Antibody Fv changes against a Cellulosimicrobium DUF6318 domain-containing protein

Target, the DUF6318 domain-containing protein: MERDDAEGAAAAAEYFLELYPYVMATGDTADWEAMSHSQCDTCSDFLEQARTISLRDDVFSGGTVAATVDEPGRYVRDEATGLQPLDLTFEQEPISIVDRDGAEVFSTSMESDTRRVEMGTLDGEWIVVTIGEIPS

Starting Fv: VH: DVQLQESGPSLVKPSQTLSLTCSVTGDSITIDAWSWIRKFPGNRLEYMGYVFDIFAIHYNPSLKSRISITRDTSKNQYYLDLNSVTTEDTATYYCANYPLDYWGQGTLVTVSA VL: DIVLTQSPATLSVTPGNSVSLSCRASQSVSNKLHWYQQKSHESPRLLIKAATTLESGIPSRFSGSGSGTDFTLSINSVETEDFGMYFCQQQSTLPFTFGGGTKLEIK

Computed backbone of the complex, before any changes:
């Protein structure tokens, strides 16, 4: 896959966000960690979240993410940072987290929103450097 | 034995950003969702929103263009930013867990010129 | 937004008597209706969750009933420590909303 074009960055970012329910449900953080820049605080917070859920015997279910970058070619690299910004629109199926006694801890309904992701490269592979809300 | 404590300014000028911190002790914020609520003069309570993680963030539609709720798991804190405040934002602000079982003590914020 | 209407706005009672506080929702909230007490200069305290479940540490003189749109908080044999504000709150639909409150005061 072409690592320096917006199409390649978009595909990597979409894949990364779509890992969410697998990582939360299983605690298997390897792929998420491998694609996370060491300074991505949001990425690290998620790793800690997924590991903690696994260790506490909470049960995560649902949460399938379908993420899309509309027209990736309209995004240009930031000259100062060299990072590729992308706005991802996602739909997420409801999530449910219950404790070991079956009591509800947290749940959502079907959601749709947009996040800004900044992509960089490491050893020829796309990695996620930041994830955040769209500035208003 | 979870405890929440609000901190921040008690006086903010109109048009500025109101920024509050909730410090959580006795449990990690990492796997729970965390809320902000405010109480206006006259005993009206308003749910402002919550943060769980980067995907599950919700804001009251009445505040959506002005509100941000974020977290920092390394400090075990989460935050409220409310932009472009007016005197109508004068209220006691509470942090609480998502299902509203545990509340902080509240902090009065007055918006005045 | 789901509107929660609490009645009465003020309820005067002599200690030892029993009272009921009403909360009506503009649409069904199933059992996702919660009751809070707030005394002067204190934070809200959860009394009843999910319409009927008494929160740990809350005296058994408090009870909740109802589902859907009509909910009641009952206090059997009111004690002087019970005076203050009572709020219902729904967690069925975002944004979560609160009722306007009932002030329970000494007669």
């Amino acid at each position: 896959m072409e690592r320096d074009d917006a199409e390649g960055a978009a595909a990597a970012a979409e894949y990364f966000l779509e890992l969410y329910p697998y990582v939360m449900a299983t605690g298997d953080t390897a792929d998420w960690e491998a694609m996370s820049h060491s300074q991505c605080d949001t990425c690290s917070d998620f790793l800690e979240q997924a590991r903690t859920i696994s260790l506490r015997d909470d049960v995560f279910s649902g949460g399938t993410v379908a993420a899309t970058v509309d027209e990736p070619g309209r995004y240009v690299r930031d000259e100062a940072t060299g990072l590729q910004p992308l706005d991802l629109t996602f739909e997420q199926e409801p999530i449910s987290i219950v404790d070991r006694d079956g009591a509800e801890v947290f749940s959502t309904s079907m959601e749709s929103d947009t996040r800004r992701v900044e992509m960089g490269t490491l050893d020829g592979e796309w990695i996620v450097v930041t994830i955040g809300e769209i500035p208003s | 034995d979870v405890q929440l404590q609000e901190s921040g300014p008690s006086l903010v000028k109109p048009s500025q950003t109101l920024s509050l911190t909730c410090s959580v002790t006795g449990d990690s914020i990492t796997i729970d969702a965390w809320s902000w609520i405010r109480k206006f003069p006259g005993n009206r309570l308003e749910y402002m929103g919550y943060v769980f993680d980067i995907f599950a963030i919700h804001y009251n539609p009445s505040l959506k263009s002005r509100i941000s709720i974020t977290r920092d798991t390394s400090k075990n804190q989460y935050y409220l930013d409310l932009n472009s405040v007016t005197t109508e934002d004068t209220a006691t602000y509470y942090c609480a867990n998502y299902p509203l079982d545990y509340w902080g003590q509240g902090t009065l914020v007055t918006v005045s010129a | 937004d789901i509107v929660l209407t609490q009645s009465p706005a003020t309820l005067s009672v002599t200690p030892g008597n029993s009272v009921s506080l009403s909360c009506r929702a503009s649409q069904s909230v199933s059992n996702k209706l919660h009751w809070y007490q707030q005394k002067s200069h204190e934070s809200p305290r959860l009394l009843i969750k999910a319409a009927t479940t008494l929160e740990s540490g809350i005296p058994s003189r408090f009870s909740g009933s109802g589902s859907g749109t009509d909910f009641t908080l009952s206090i059997n044999s009111v004690e002087t420590e019970d005076f203050g504000m009572y709020f219902c709150q729904q967690q069925s639909t975002l944004p979560f909303t609160f009722g306007g409150g009932t002030k329970l005061e000494i007669k």

The starting Fv met the target mainly through CDR-H2. Heavy-chain F55 sat in a largely hydrophobic pocket lined by target L17, Y20 and F90, and heavy-chain F52 lay against target I97 and F106. CDR-H1 rested on the target helix carrying Q49, T52 and R56.

All structures and outcomes here are predictions from a structural model, unverified by experiment. Numbering is sequential along each chain. Antibody residues are marked heavy-chain or light-chain, and unmarked residues are the target's. Each mutant was compared with the parent, the best design at that point.

After heavy-chain D32V and Y50T, the binder showed about the same predicted affinity as the parent. In CDR-H1, the aspartate had only grazed V105, whereas the valine met R56 and made a backbone hydrogen bond to Q49. Neighbouring loop residues traded contacts along the helix, and in CDR-H2 the threonine lost most of the tyrosine's contact with F106. Gains and losses may have cancelled, and the parent was retained.

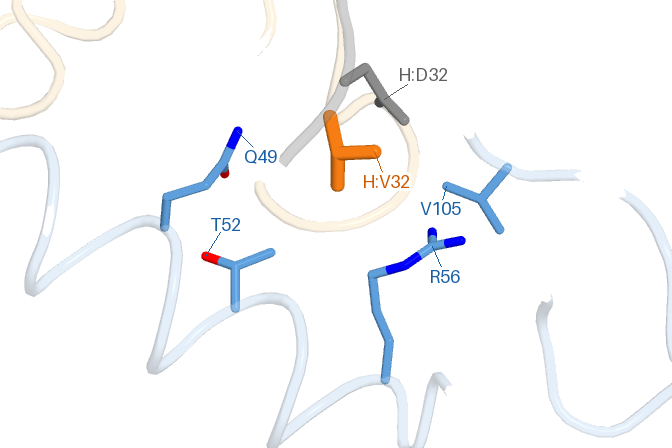
Heavy-chain D32V with target Q49, T52, R56 and V105, showing the old side chain in gray, the new in orange and target residues in blue. The close-ups each come from a single predicted structure, whose polar contacts are dashed; only those that persist from model to model count as bonds in the text.

Once heavy-chain D27Y and I57N were introduced, the modelled interaction weakened. The CDR-H1 tyrosine, like the aspartate before it, hardly reached R56. In CDR-H2, the isoleucine had rested against E133, which the polar asparagine only skimmed, and heavy-chain D53 lost its hydrogen bond to Q49. The cost probably arose in CDR-H2, and neither change was kept.

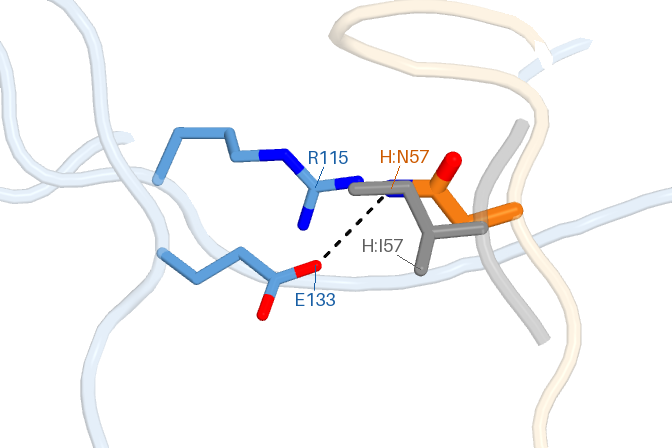
Heavy-chain I57N with target R115 and E133.

Heavy-chain D53S and H58Y, both in CDR-H2, weakened predicted binding and were dropped. The aspartate had hydrogen-bonded to Y20 and Q49, while the shorter serine scarcely reached either. New backbone hydrogen bonds to Q49 from other residues apparently did not compensate. Heavy-chain position 58 made no lasting contact before or after.

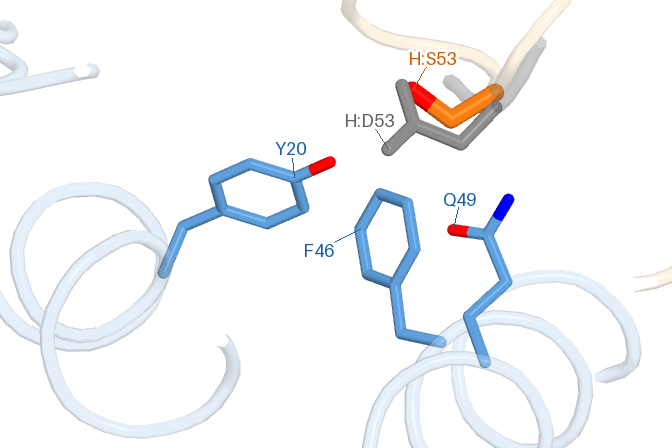
Heavy-chain D53S with target Y20, F46 and Q49.

In silico, heavy-chain Y50V and I57L left affinity about the same. Valine preserved the contact with F106, suggesting that an aromatic ring was dispensable there. Leucine sat more loosely against E133 than isoleucine had, but heavy-chain S68 gained a hydrogen bond to that glutamate. At Q49, backbone hydrogen bonds replaced the one from heavy-chain D53. The parent stayed as it was.

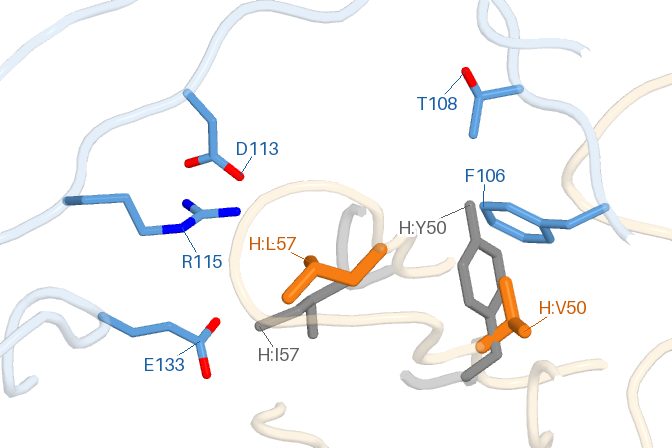
Heavy-chain I57L and Y50V with target F106, T108, D113, R115 and E133.

The heavy-chain F52Q and Y59H changes severely compromised predicted affinity and were discarded. The phenylalanine had nestled among M24, Q49, I95, I97 and F106, and the tyrosine, further along CDR-H2, had hydrogen-bonded to E133. The mutant could not be placed reliably, so its contacts were unknown. A polar glutamine plausibly suited that mostly hydrophobic patch poorly, though the histidine may have contributed.

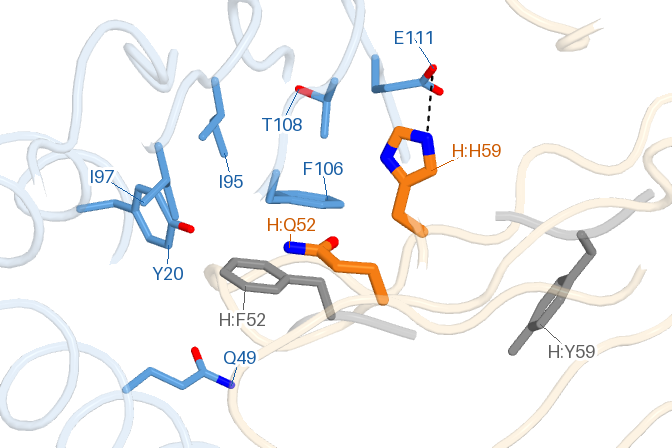
Heavy-chain F52Q and Y59H with target Y20, Q49, I95, I97, F106, T108 and E111.

After heavy-chain F55Y and I57N, the binder showed a predicted loss in affinity. The tyrosine kept the phenylalanine's pocket neighbours and hydrogen-bonded to the L17 backbone, but the backbone bond to R115 disappeared. The asparagine again gave up the contact with E133, and heavy-chain D53 let go of Q49. Either change could have been responsible, and both were dropped.

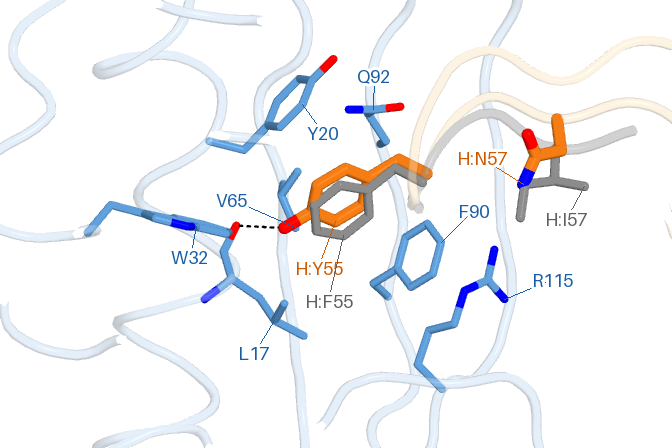
Heavy-chain F55Y and I57N with target L17, Y20, W32, V65, F90, Q92 and R115.

Once heavy-chain F55L and A56N were introduced, the computed interaction strengthened. Leucine stayed against L17, Y20 and F90 and gained F46, while giving up V65, Q92 and the backbone bond to R115. Asparagine kept the alanine's contact with F106 and added hydrogen bonds to Y20 and Q92. A compact hydrophobe beside an amide seemed to serve both the oily and polar parts of the pocket, although neither change was tested alone. This mutant became the parent.

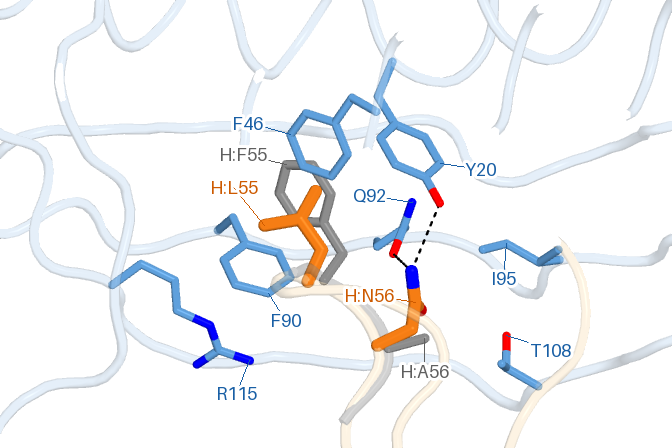
Heavy-chain F55L and A56N with target Y20, F46, F90, Q92, I95, T108 and R115.

Heavy-chain I54E and Y59W weakened modelled binding and were not kept. In CDR-H2, the glutamate lost the isoleucine's contacts with I131 and G132 and brought a negative charge close to D45, where repulsion was likely. The tryptophan also failed to reproduce the tyrosine's hydrogen bond to E133.

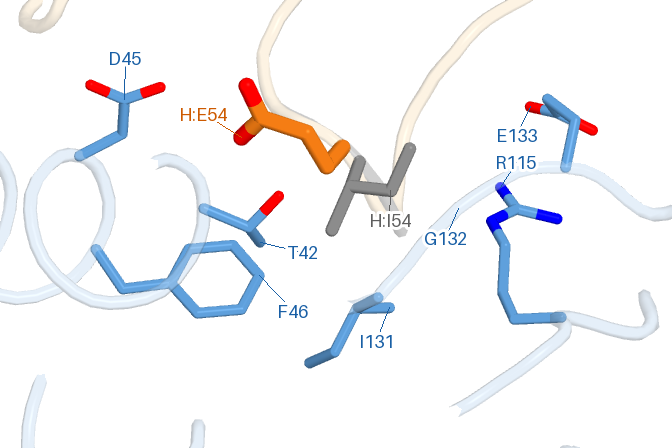
Heavy-chain I54E with target T42, D45, F46, R115, I131, G132 and E133.

In silico, heavy-chain I31Y and L55W lowered affinity. The CDR-H1 tyrosine left Q49 but reached V105 and hydrogen-bonded to D58. The tryptophan gained L88, R115 and I131, yet both it and heavy-chain D53 lost F46, and heavy-chain N56 lost F106. The extra bulk may have unseated CDR-H2 despite the new contacts. The parent was retained.

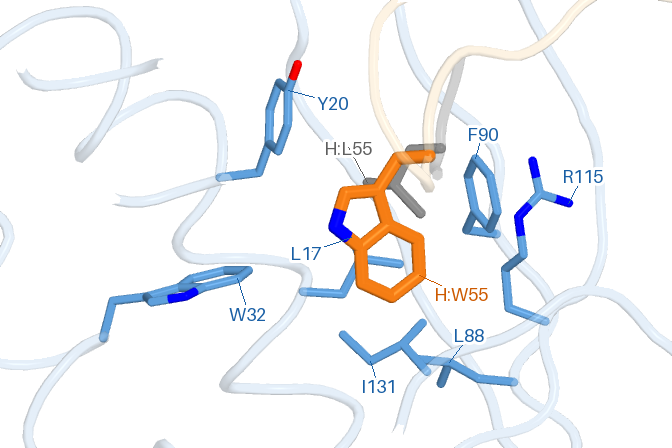
Heavy-chain L55W with target L17, Y20, W32, L88, F90, R115 and I131.

The heavy-chain Y50F and L55Y changes compromised predicted affinity and were dropped. Phenylalanine kept the existing contact with F106. In the pocket, tyrosine reached W32 and V65 and hydrogen-bonded to the L17 backbone, but heavy-chain positions 53, 54 and 55 all lost F46. This again suggested that a large ring fitted less well than leucine.

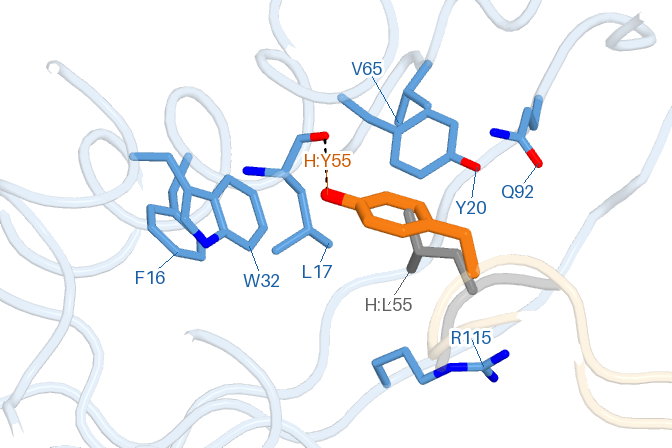
Heavy-chain L55Y with target F16, L17, Y20, W32, V65, Q92 and R115.

After heavy-chain F52P, the binder showed a large predicted loss in affinity. The phenylalanine had lain against Q49, I97 and F106, and no dependable binding geometry emerged for the mutant. This lone change confirmed that the position was sensitive, although proline could have acted by restricting the loop's backbone as well as by removing the aromatic ring. It was discarded.

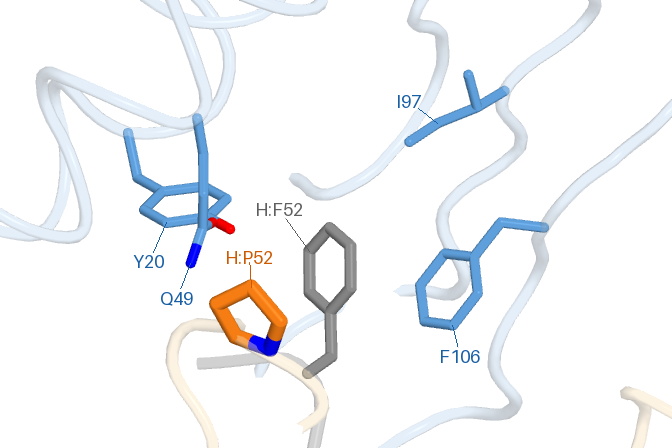
Heavy-chain F52P with target Y20, Q49, I97 and F106.

Once heavy-chain F52M and L55E were introduced, the predicted interaction weakened sharply, and the mutant's placement was too uncertain to assign contacts. A flexible methionine replaced the ring beside I97 and F106, and a carboxylate replaced the leucine among L17, Y20, F46 and F90. Burying a charge there would probably be costly, but the two effects could not be separated. Neither change was kept.

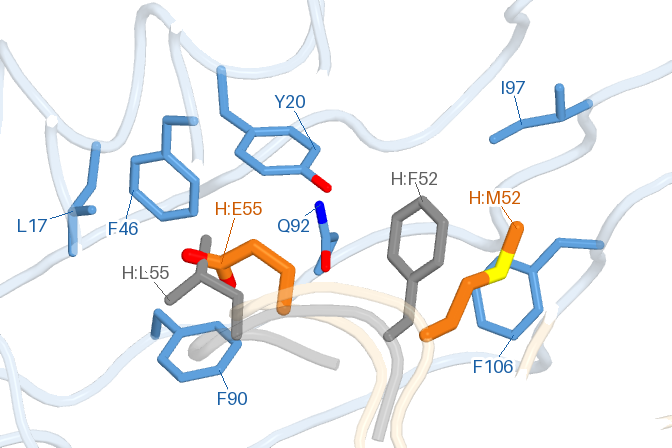
Heavy-chain L55E and F52M, laid onto the parent's pose, with target L17, Y20, F46, F90, Q92, I97 and F106.

Heavy-chain T30L and P99N strengthened predicted binding. In CDR-H1, leucine kept the threonine's contacts with E48 and Q49, though not its backbone hydrogen bond. In CDR-H3, proline had made no lasting contact, whereas asparagine hydrogen-bonded to the E104 backbone. Heavy-chain D27 gained a salt bridge to R56 and heavy-chain D53 recovered its bond to Q49, while heavy-chain I31 lost Q49 and T52 and heavy-chain R71 lost a salt bridge to D45. The new polar contacts may have outweighed those losses. The pair was carried forward as the new parent.

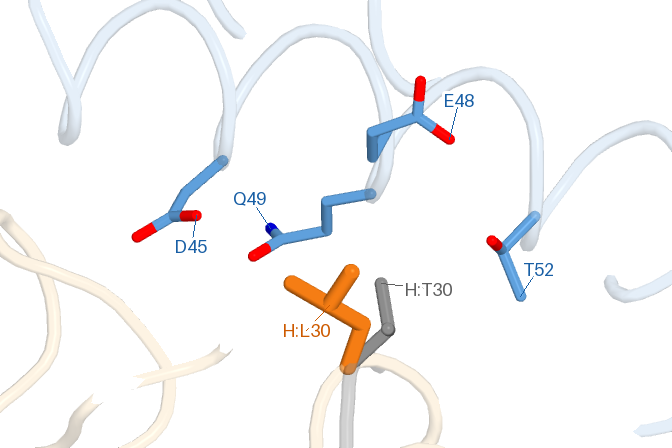
Heavy-chain T30L with target D45, E48, Q49 and T52.

In silico, heavy-chain I31A raised affinity. In the parent, the isoleucine had leaned only on R56. Alanine sat against T52 and made a backbone hydrogen bond to R56, which also gained a salt bridge from heavy-chain D32. The smaller side chain probably let CDR-H1 settle closer to the helix. This mutant became the parent.

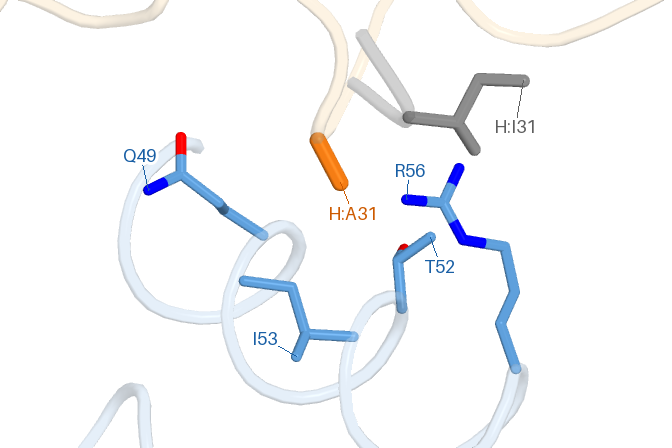
Heavy-chain I31A with target Q49, T52, I53 and R56.

The heavy-chain L55Y and Y98Q changes greatly compromised computed affinity and were discarded. The pocket tyrosine again bonded to the L17 backbone and lost F46. In CDR-H3, glutamine still touched F106 but lacked the old hydrogen bond to the S107 backbone. Heavy-chain A31 also lost T52, and heavy-chain D32 lost its salt bridge. Loosening across the heavy-chain loops may explain the size of the drop.

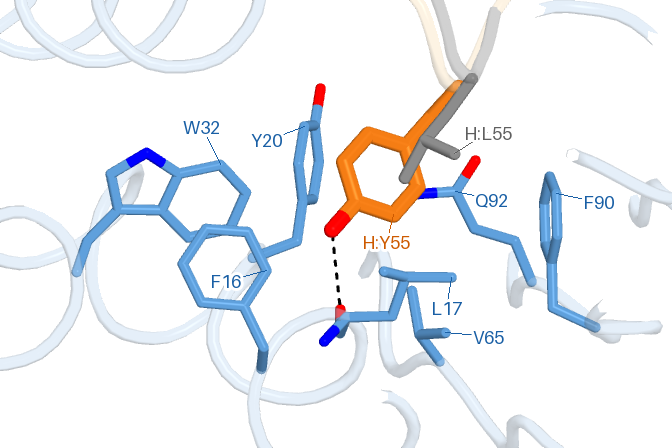
Heavy-chain L55Y with target F16, L17, Y20, W32, V65, F90 and Q92.

The best design carried heavy-chain T30L, I31A, F55L, A56N and P99N. It was predicted to bind far better than the starting Fv, and its interface was modelled with confidence.

Final Fv: VH: DVQLQESGPSLVKPSQTLSLTCSVTGDSILADAWSWIRKFPGNRLEYMGYVFDILNIHYNPSLKSRISITRDTSKNQYYLDLNSVTTEDTATYYCANYNLDYWGQGTLVTVSA VL: DIVLTQSPATLSVTPGNSVSLSCRASQSVSNKLHWYQQKSHESPRLLIKAATTLESGIPSRFSGSGSGTDFTLSINSVETEDFGMYFCQQQSTLPFTFGGGTKLEIK

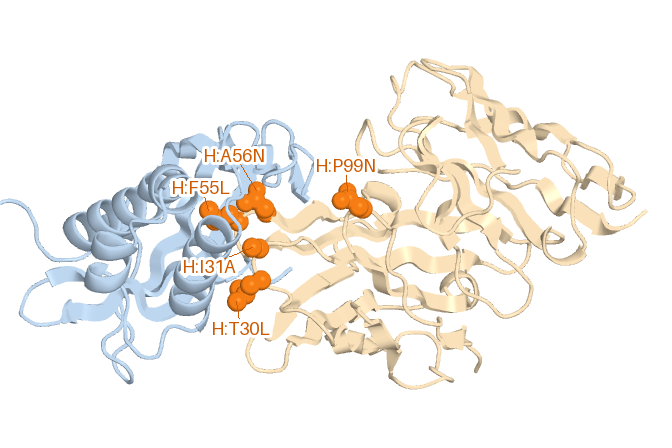
The whole final complex, with the target in pale blue, the binder in pale orange and side chains that differ from the start as orange spheres.

The predictions favored an interface centred on CDR-H2, with an aromatic ring at heavy-chain 52 against I97 and F106 and compact hydrophobes at heavy-chain 54 and 55 around F46. Beside these, they favored polar side chains able to reach Y20, Q49 and Q92, as heavy-chain D53 and N56 did, while heavy-chain I57 and Y59 held E133. Heavy-chain 50 appeared tolerant of smaller residues. On the flanks, the preferred design had a small residue at heavy-chain 31, an acid at heavy-chain 32 facing R56, and hydrogen bonds from heavy-chain Y98 and N99 to the target backbone. Light-chain K32 added a salt bridge to E104.

The predictions disfavored replacing heavy-chain F52. With the caution that the remaining evidence came from paired changes, they also argued against tyrosine or tryptophan at heavy-chain 55, negative charge at heavy-chain 54 or 55, asparagine at heavy-chain 57, and giving up the hydrogen-bonding side chains of heavy-chain D53, Y59 and Y98.